# Fitting a nanobody to a corrinoid adenosyltransferase

A methionine just past the end of a helix marked out the binding site on the target, a corrinoid adenosyltransferase from Pseudomonadota. The starting nanobody met it with both framework and CDR3 residues. All structures and binding effects described here were computed, not measured.

Target sequence: MGNRLSKLTTRTGDAGETGIAGNRRLSKFHPRIQAIGDVDELNCCVGVLRSHPLPAPLQPVLERIQQELFNLGGELAMPECHLINAEHVDALEAETDRFNASLPPLKDFVLPGGGAAAAAAHMARAVCRRAERSVWAAHAEEALRPALAQYLNRLSDLMFVFCRLLAREAAHDEVLWNKPAAPGSGHPATDGEQGE

Starting nanobody: QVQLVESGGGLVQAGGSLTLSCVASGRTFSDFIFGWFRQAPGKEREFVAAISVSGSTTNYADSVKGRFTISRDDAKNTVYLQMNSLKPEETAVYYCAAVGLDKYGLFDPSSYYWGQGTQVTVSS

Computed backbone of the complex, before any changes:
Amino acid sequence: MGNRLSKLTTRTGDAGETGIAGNRRLSKFHPRIQAIGDVDELNCCVGVLRSHPLPAPLQPVLERIQQELFNLGGELAMPECHLINAEHVDALEAETDRFNASLPPLKDFVLPGGGAAAAAAHMARAVCRRAERSVWAAHAEEALRPALAQYLNRLSDLMFVFCRLLAREAAHDEVLWNKPAAPGSGHPATDGEQGE
Amino acid sequence: QVQLVESGGGLVQAGGSLTLSCVASGRTFSDFIFGWFRQAPGKEREFVAAISVSGSTTNYADSVKGRFTISRDDAKNTVYLQMNSLKPEETAVYYCAAVGLDKYGLFDPSSYYWGQGTQVTVSS
């Protein structure tokens, strides 16, 4: 087994350039380069989420998602290689339905929080939504297969369901947005957490 | 400098089989996603098959599913395309292409390479 990394510092990107297709160097602000970076950051966020104690059924799903996000990044770098397909998108929908089936109807907006694992899931959800926008921006410059944005769209839904599951696991309830009291009430909106 | 060299093309009768090879040189092969593509005379280049870095994910064009198999052998720095039950319309130049990782394991579009191609001719 050979060493994958033998010299860490290279200075090849000091002029603000990188490359795409055909050994061409492009601006680091190119929308596709931004999308690659955003998907990498999303995968890091999933890694942070996985570092928390989680209910056992979540770990295999998150592990598969990390593999798929890595491949999605590869397809963004080489769009001719089709690595994300409808089967992957359908699997995310199926997992979302499965985990959502045990959750009660949501009556109000959820604030990001509800324990360390739930907060990490909220971060992954938010970063996933940004990554989806970046893929659409890249698509606008040079068309990409629909499955890429669809995957990220469905992953945001699954992360939200996980946010709910994890908040309820930690505190037996979710942190809800408290609507402002009527004018002059003086009551602070301090009851974001409910029950134990 | 990374170079991709395809081999294994040739003349084969309809219904026959060929195995194409793509050998990468110049750096570690295990860091690459690979794809096979083909271009018939007068037509645009089309996707045939792709394989992920780990080899655990593969995808195929609908026209070749069930007949073609992509695989990789990182110890030999080689990606294969096993082509079975070949049809005359699959006569084309077949190309290998790849994209590799940067030093942090992020896909690096500057590590994006195409091979020279290998001719496959399927006679009726």
């Amino acid at each position: 087994m050979g060493n994958r990394l033998s010299k860490l510092t290279t200075r090849t990107g000091d002029a603000g350039e990188t490359g795409i297709a055909g050994n061409r160097r492009l601006s680091k602000f190119h929308p596709r380069i931004q999308a690659i970076g955003d998907v990498d950051e999303l995968n890091c966020c999933v890694g942070v989420l996985r570092s928390h104690p989680l209910p056992a059924p979540l770990q295999p799903v998150l592990e598969r998602i990390q593999q798929e996000l890595f491949n999605l990044g590869g397809e963004l770098a080489m769009p001719e290689c089709h690595l994300i397909n409808a089967e992957h998108v359908d699997a995310l929908e199926a997992e979302t339905d499965r985990f959502n089936a045990s959750l009660p109807p949501l009556k109000d907006f959820v604030l990001p929080g509800g324990g360390a694992a739930a907060a990490a899931a909220h971060m992954a959800r938010a970063v996933c939504r940004r990554a989806e926008r970046s893929v659409w921006a890249a698509h606008a410059e040079e068309a990409l297969r629909p499955a890429l944005a669809q995957y990220l769209n469905r992953l945001s839904d699954l992360m939200f369901v996980f946010c709910r599951l994890l908040a309820r696991e930690a505190a037996h309830d979710e942190v809800l947005w408290n609507k402002p009291a009527a004018p002059g009430s003086g009551h602070p909106a301090t009851d974001g957490e409910q029950g134990e | 400098q990374v170079q991709l060299v395809e081999s294994g093309g040739g003349l084969v009768q309809a219904g026959g089989s060929l195995t194409l090879s793509c050998v990468a040189s110049g750096r570690t092969f295990s860091d690459f996603i690979f794809g096979w593509f083909r271009q018939a005379p007068g037509k645009e280049r089309e996707f045939v098959a792709a394989i992920s870095v780990s080899g655990s994910t593969t995808n195929y064009a609908d026209s070749v599913k069930g007949r073609f198999t992509i695989s990789r052998d990182d110890a030999k720095n080689t990606v294969y395309l096993q082509m079975n039950s070949l049809k005359p319309e699959e006569t084309a130049v077949y190309y290998c292409a790849a994209v590799g990782l940067d030093k942090y394991g992020l896909f690096d579009p500057s590590s994006y390479y195409w091979g020279q191609g290998t001719q496959v001719t399927v006679s009726s």

Numbering runs sequentially along each chain and follows no antibody scheme. The methionine was the target's M78, which lay between a helix bearing F70, G73, G74 and A77 and a loop bearing E80, C81, H82 and L83. Each step made one swap in the best design so far and was compared with that design.

## Step 1. Position 99

Swapping V to Y at position 99, in CDR3, gave a far poorer predicted binder. The valine had rested against the target's A77 and M78, whereas the tyrosine variant could not be placed reliably on the target. A large ring probably did not fit there, and V99 stayed.

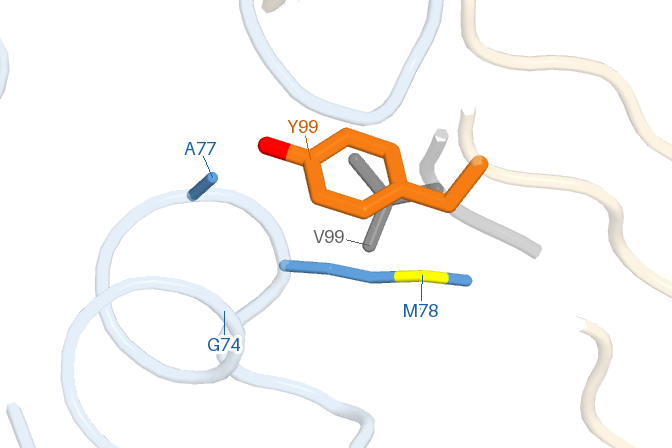
V to Y at position 99 beside the target's G74, A77 and M78, with the old side chain in gray, the new one in orange and target residues in blue. Each close-up shows one of several predicted models, with close polar atoms joined by dashes; the text follows the consensus of the predictions, so the two can differ.

## Step 2. Position 103

With K to Y at position 103, also in CDR3, the ranking was essentially unchanged. The lysine had touched the target's L5 and L8 and made hydrogen bonds involving R4 and the L8 backbone. The tyrosine lay against the target's K7, L8 and T10 instead. New packing may have offset the lost bonds, but with no gain, K103 was kept.

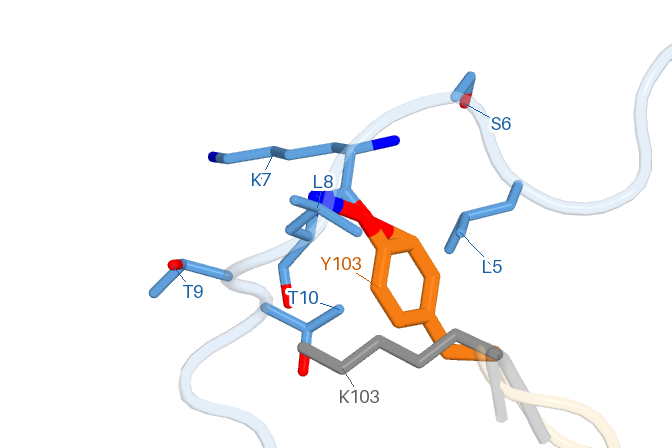
K to Y at position 103 along the target's L5 to T10.

## Step 3. Position 33

The design ranked lower after I to F at position 33, in CDR1. Phenylalanine kept the isoleucine's contacts with the target's C81 and L83 but missed G74. Elsewhere, the binder's F47 and Y112 gained packing, while its D31 lost a salt bridge to the target's R4. The flat ring may have fitted less closely than the branched chain, so I33 remained.

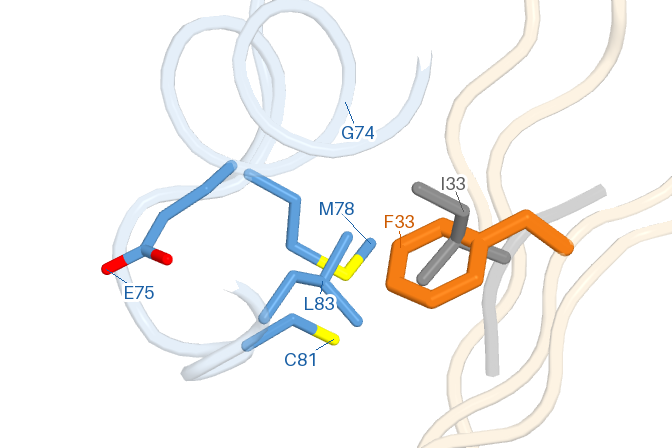
I to F at position 33 near the target's G74, C81 and L83.

## Step 4. Position 99

V to D at position 99 made a poorer predicted binder. The model settled on no dependable binding mode, leaving the new contacts unknown. Burying a carboxylate against the target's nonpolar A77 and M78, where valine had packed, would probably be costly. The swap was dropped.

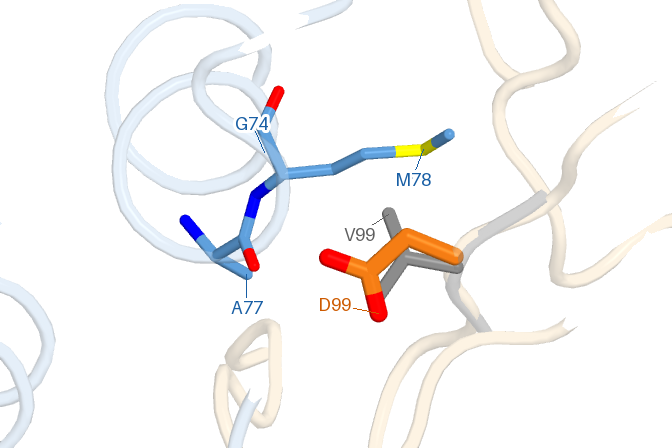
V to D at position 99, laid onto the earlier design's pose, with the target's G74, A77 and M78.

## Step 5. Position 107

Changing F to L at position 107, in CDR3, sent the design far lower in the ranking. The phenylalanine had covered the target's F70, G73, G74 and A77, and the leucine variant's placement was uncertain. Glycines leave a flat, exposed patch on a helix, which an aromatic ring probably covered better than leucine could. The swap was rejected.

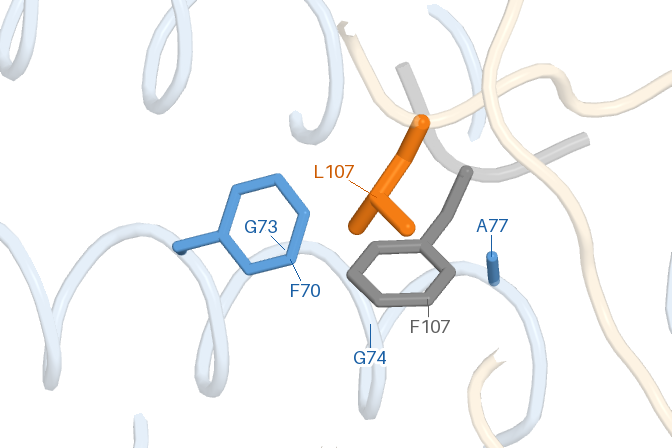
F to L at position 107 over the target's F70, G73, G74 and A77.

## Step 6. Position 112

The variant with Y to F at position 112, in CDR3, ranked lower. The tyrosine had packed against the target's A21 and M78 and hydrogen-bonded to E80. Without its hydroxyl, no trustworthy complex emerged, suggesting that the target's glutamate needed a polar partner. The swap was not retained.

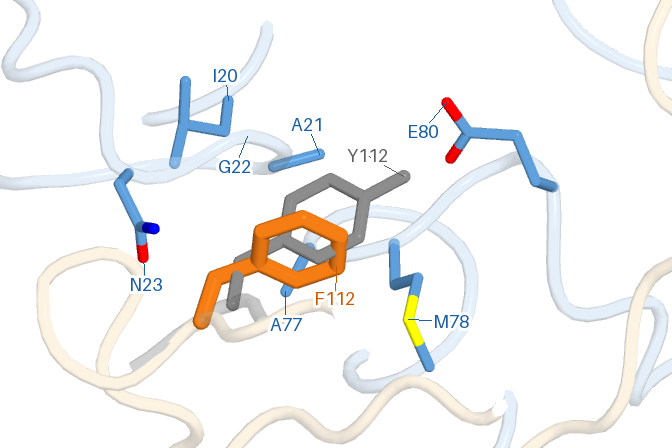
Y to F at position 112 near the target's A21, M78 and E80.

## Step 7. Position 107

F to W at position 107 produced a better predicted binder. Tryptophan preserved the packing on the target's F70, G73, G74 and A77 and added a hydrogen bond to the F70 backbone. The binder's Y112 also reached the target's G22. The indole probably suited this helix because it combined a broad face with an NH donor, which phenylalanine lacks. This became the best design so far.

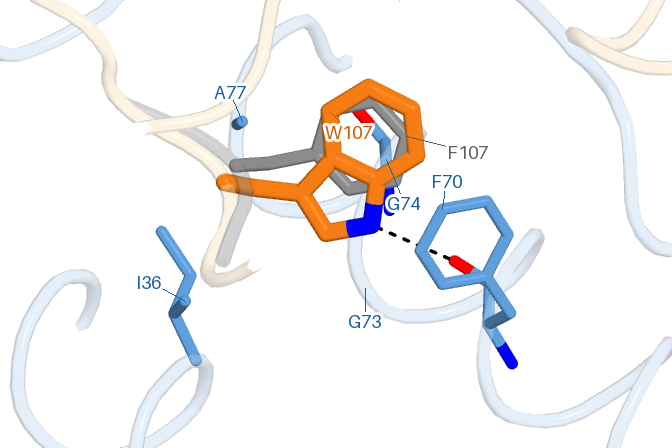
F to W at position 107 over the target's F70, G73, G74 and A77.

## Step 8. Position 112

Swapping Y to K at position 112 moved the design higher. Lysine gave up the target's A21 and G22, held on to M78, and replaced the hydrogen bond to E80 with a salt bridge. The binder's P109 regained contact with the target's I36 and A77, and its W114 met M78. Together with step 6, this suggested that pairing with E80 mattered more than having a ring. K112 was carried forward alongside W107.

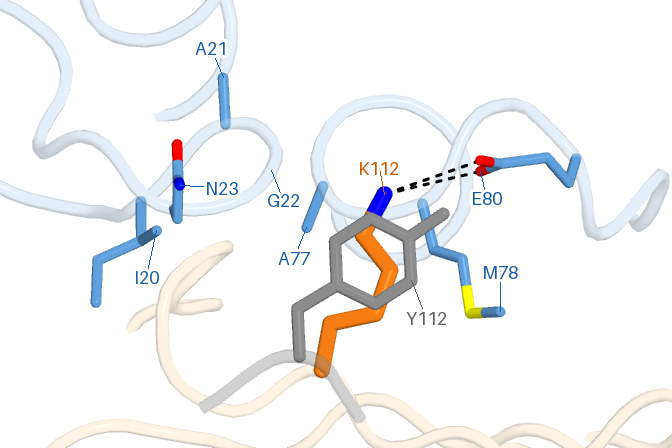
Y to K at position 112 near the target's A21, G22, M78 and E80.

## Step 9. Position 54

A poorer predicted binder resulted from S to D at position 54, in CDR2. The serine had made no consistent contact, and the aspartate only grazed the target's Q67. These contacts did not explain the drop. S54 stayed.

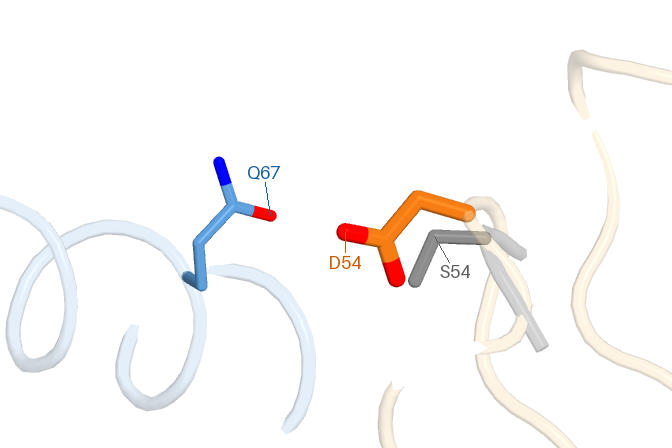
S to D at position 54 near the target's Q67.

## Step 10. Position 99

After V to H at position 99, the design ranked far lower. Histidine still reached the target's A77 and M78, but neighbouring contacts disappeared. The binder's I33, A50 and A97 lost the target's G74, L83 and M78, respectively. The bulkier, more polar ring may have wedged the surfaces apart, and the swap was discarded.

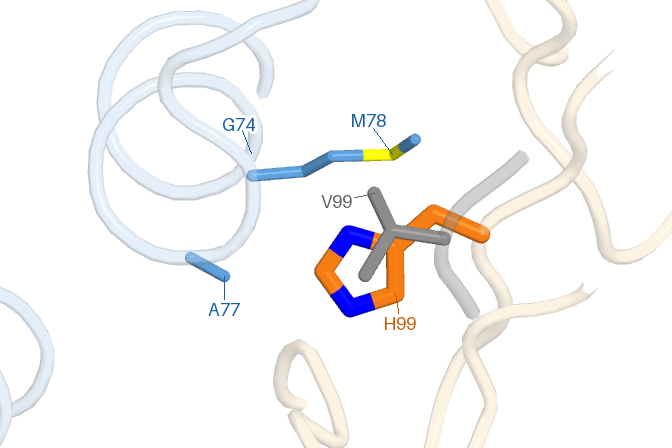
V to H at position 99 beside the target's G74, A77 and M78.

## Step 11. Position 99

V to S at position 99 also ranked lower. Serine touched the target's M78 but no longer reached A77. The results for tyrosine, aspartate, histidine and serine all pointed to a snug nonpolar space, in which rings cost more than small polar groups. Valine was retained.

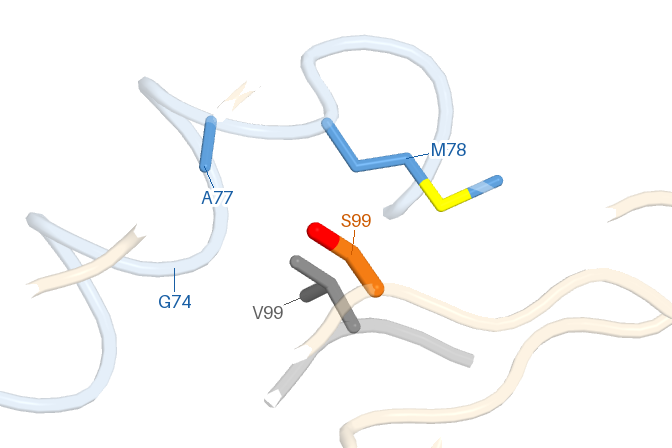
V to S at position 99 beside the target's G74, A77 and M78.

## Step 12. Position 35

With G to A at position 35, in CDR1, the nanobody was a much poorer predicted binder. Both residues only brushed the target's C81, so the contacts offered no explanation. The extra methyl group may have crowded its surroundings. G35 was kept.

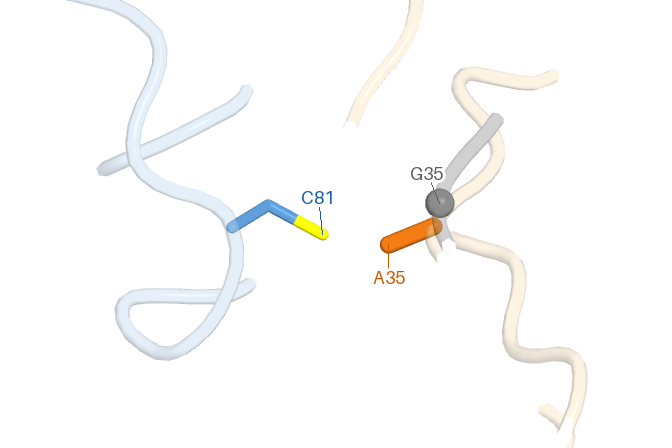
G to A at position 35 near the target's C81.

## Step 13. Position 107

The ranking fell far lower with W to L at position 107. Leucine kept the target's F70, G73 and G74 but lost A77 and the backbone hydrogen bond. The binder's L106 and P109 both left the target's I36, and P109 also left the target's I33. New contacts from the binder's N59 and K112 did not compensate. As in step 5, leucine seemed too small to seat this stretch of CDR3, and W107 remained.

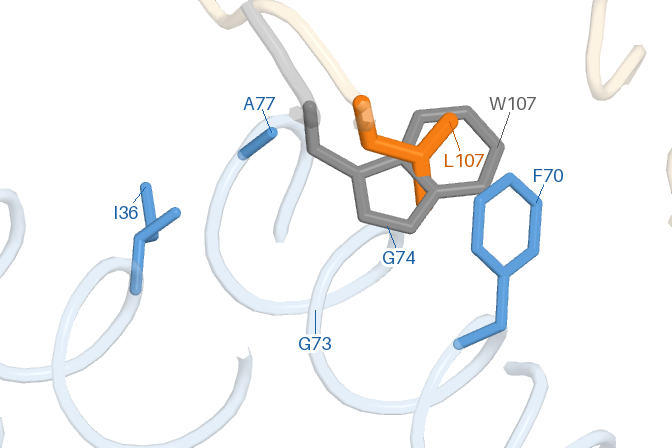
W to L at position 107 near the target's I36, F70, G73, G74 and A77.

## Step 14. Position 106

L to F at position 106, in CDR3, left the ranking about level. Leucine had packed against the target's I36 and D40, while phenylalanine touched only D40. The position appeared to tolerate either hydrophobic side chain, and L106 stayed.

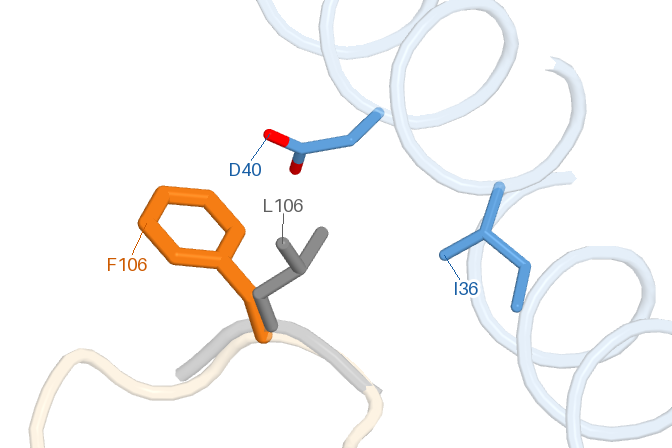
L to F at position 106 beside the target's I36 and D40.

## Step 15. Position 52

Swapping S to N at position 52, in CDR2, gave neither a better nor a poorer predicted binder. Serine had only skimmed the target's N71 and L83, whereas asparagine packed against N71 and hydrogen-bonded to it. The new bond may merely have replaced one with water. S52 was kept.

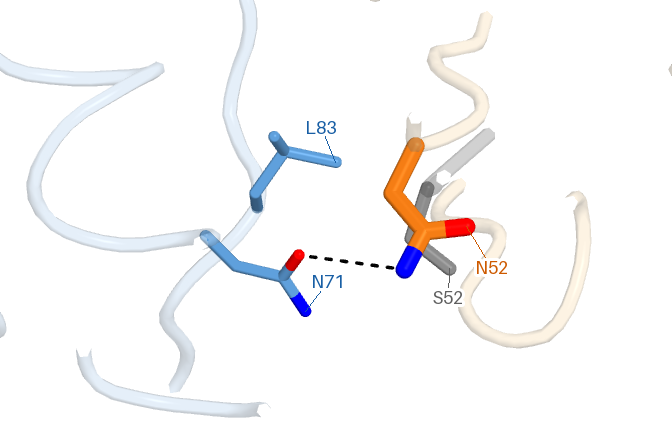
S to N at position 52 near the target's N71 and L83.

## What the predictions favored

The best design overall came from step 8 and carried two swaps, F to W at position 107 and Y to K at position 112. It ranked far higher than the start, and its interface was modelled with confidence.

Final nanobody: QVQLVESGGGLVQAGGSLTLSCVASGRTFSDFIFGWFRQAPGKEREFVAAISVSGSTTNYADSVKGRFTISRDDAKNTVYLQMNSLKPEETAVYYCAAVGLDKYGLWDPSSKYWGQGTQVTVSS

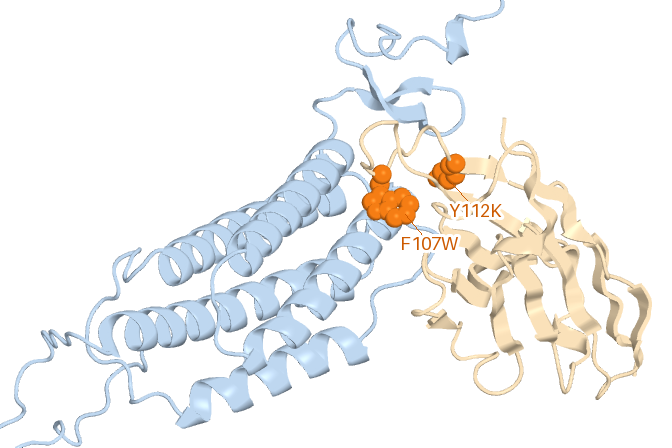
The final complex, with the target in pale blue, the binder in pale orange and the side chains changed from the start as orange spheres.

The predictions favored a broad aromatic at binder position 107, preferably tryptophan, covering the target's G73 and G74 and bonding to the F70 backbone. Position 112 needed a polar partner for the target's E80, with lysine the best tried. Compact hydrophobic residues suited the nearby surface: V99 against the target's A77 and M78, and the binder's I33 against the target's G74, C81 and L83. The binder's F37 and F47 also packed on the target's C81 loop, though neither was varied. Positions 52, 103 and 106 each tolerated the one alternative tried.

The changes to avoid, according to the predictions, were leucine at 107, rings or polar groups at 99, phenylalanine at 33 or 112, aspartate at 54, and even one added methyl group on G35.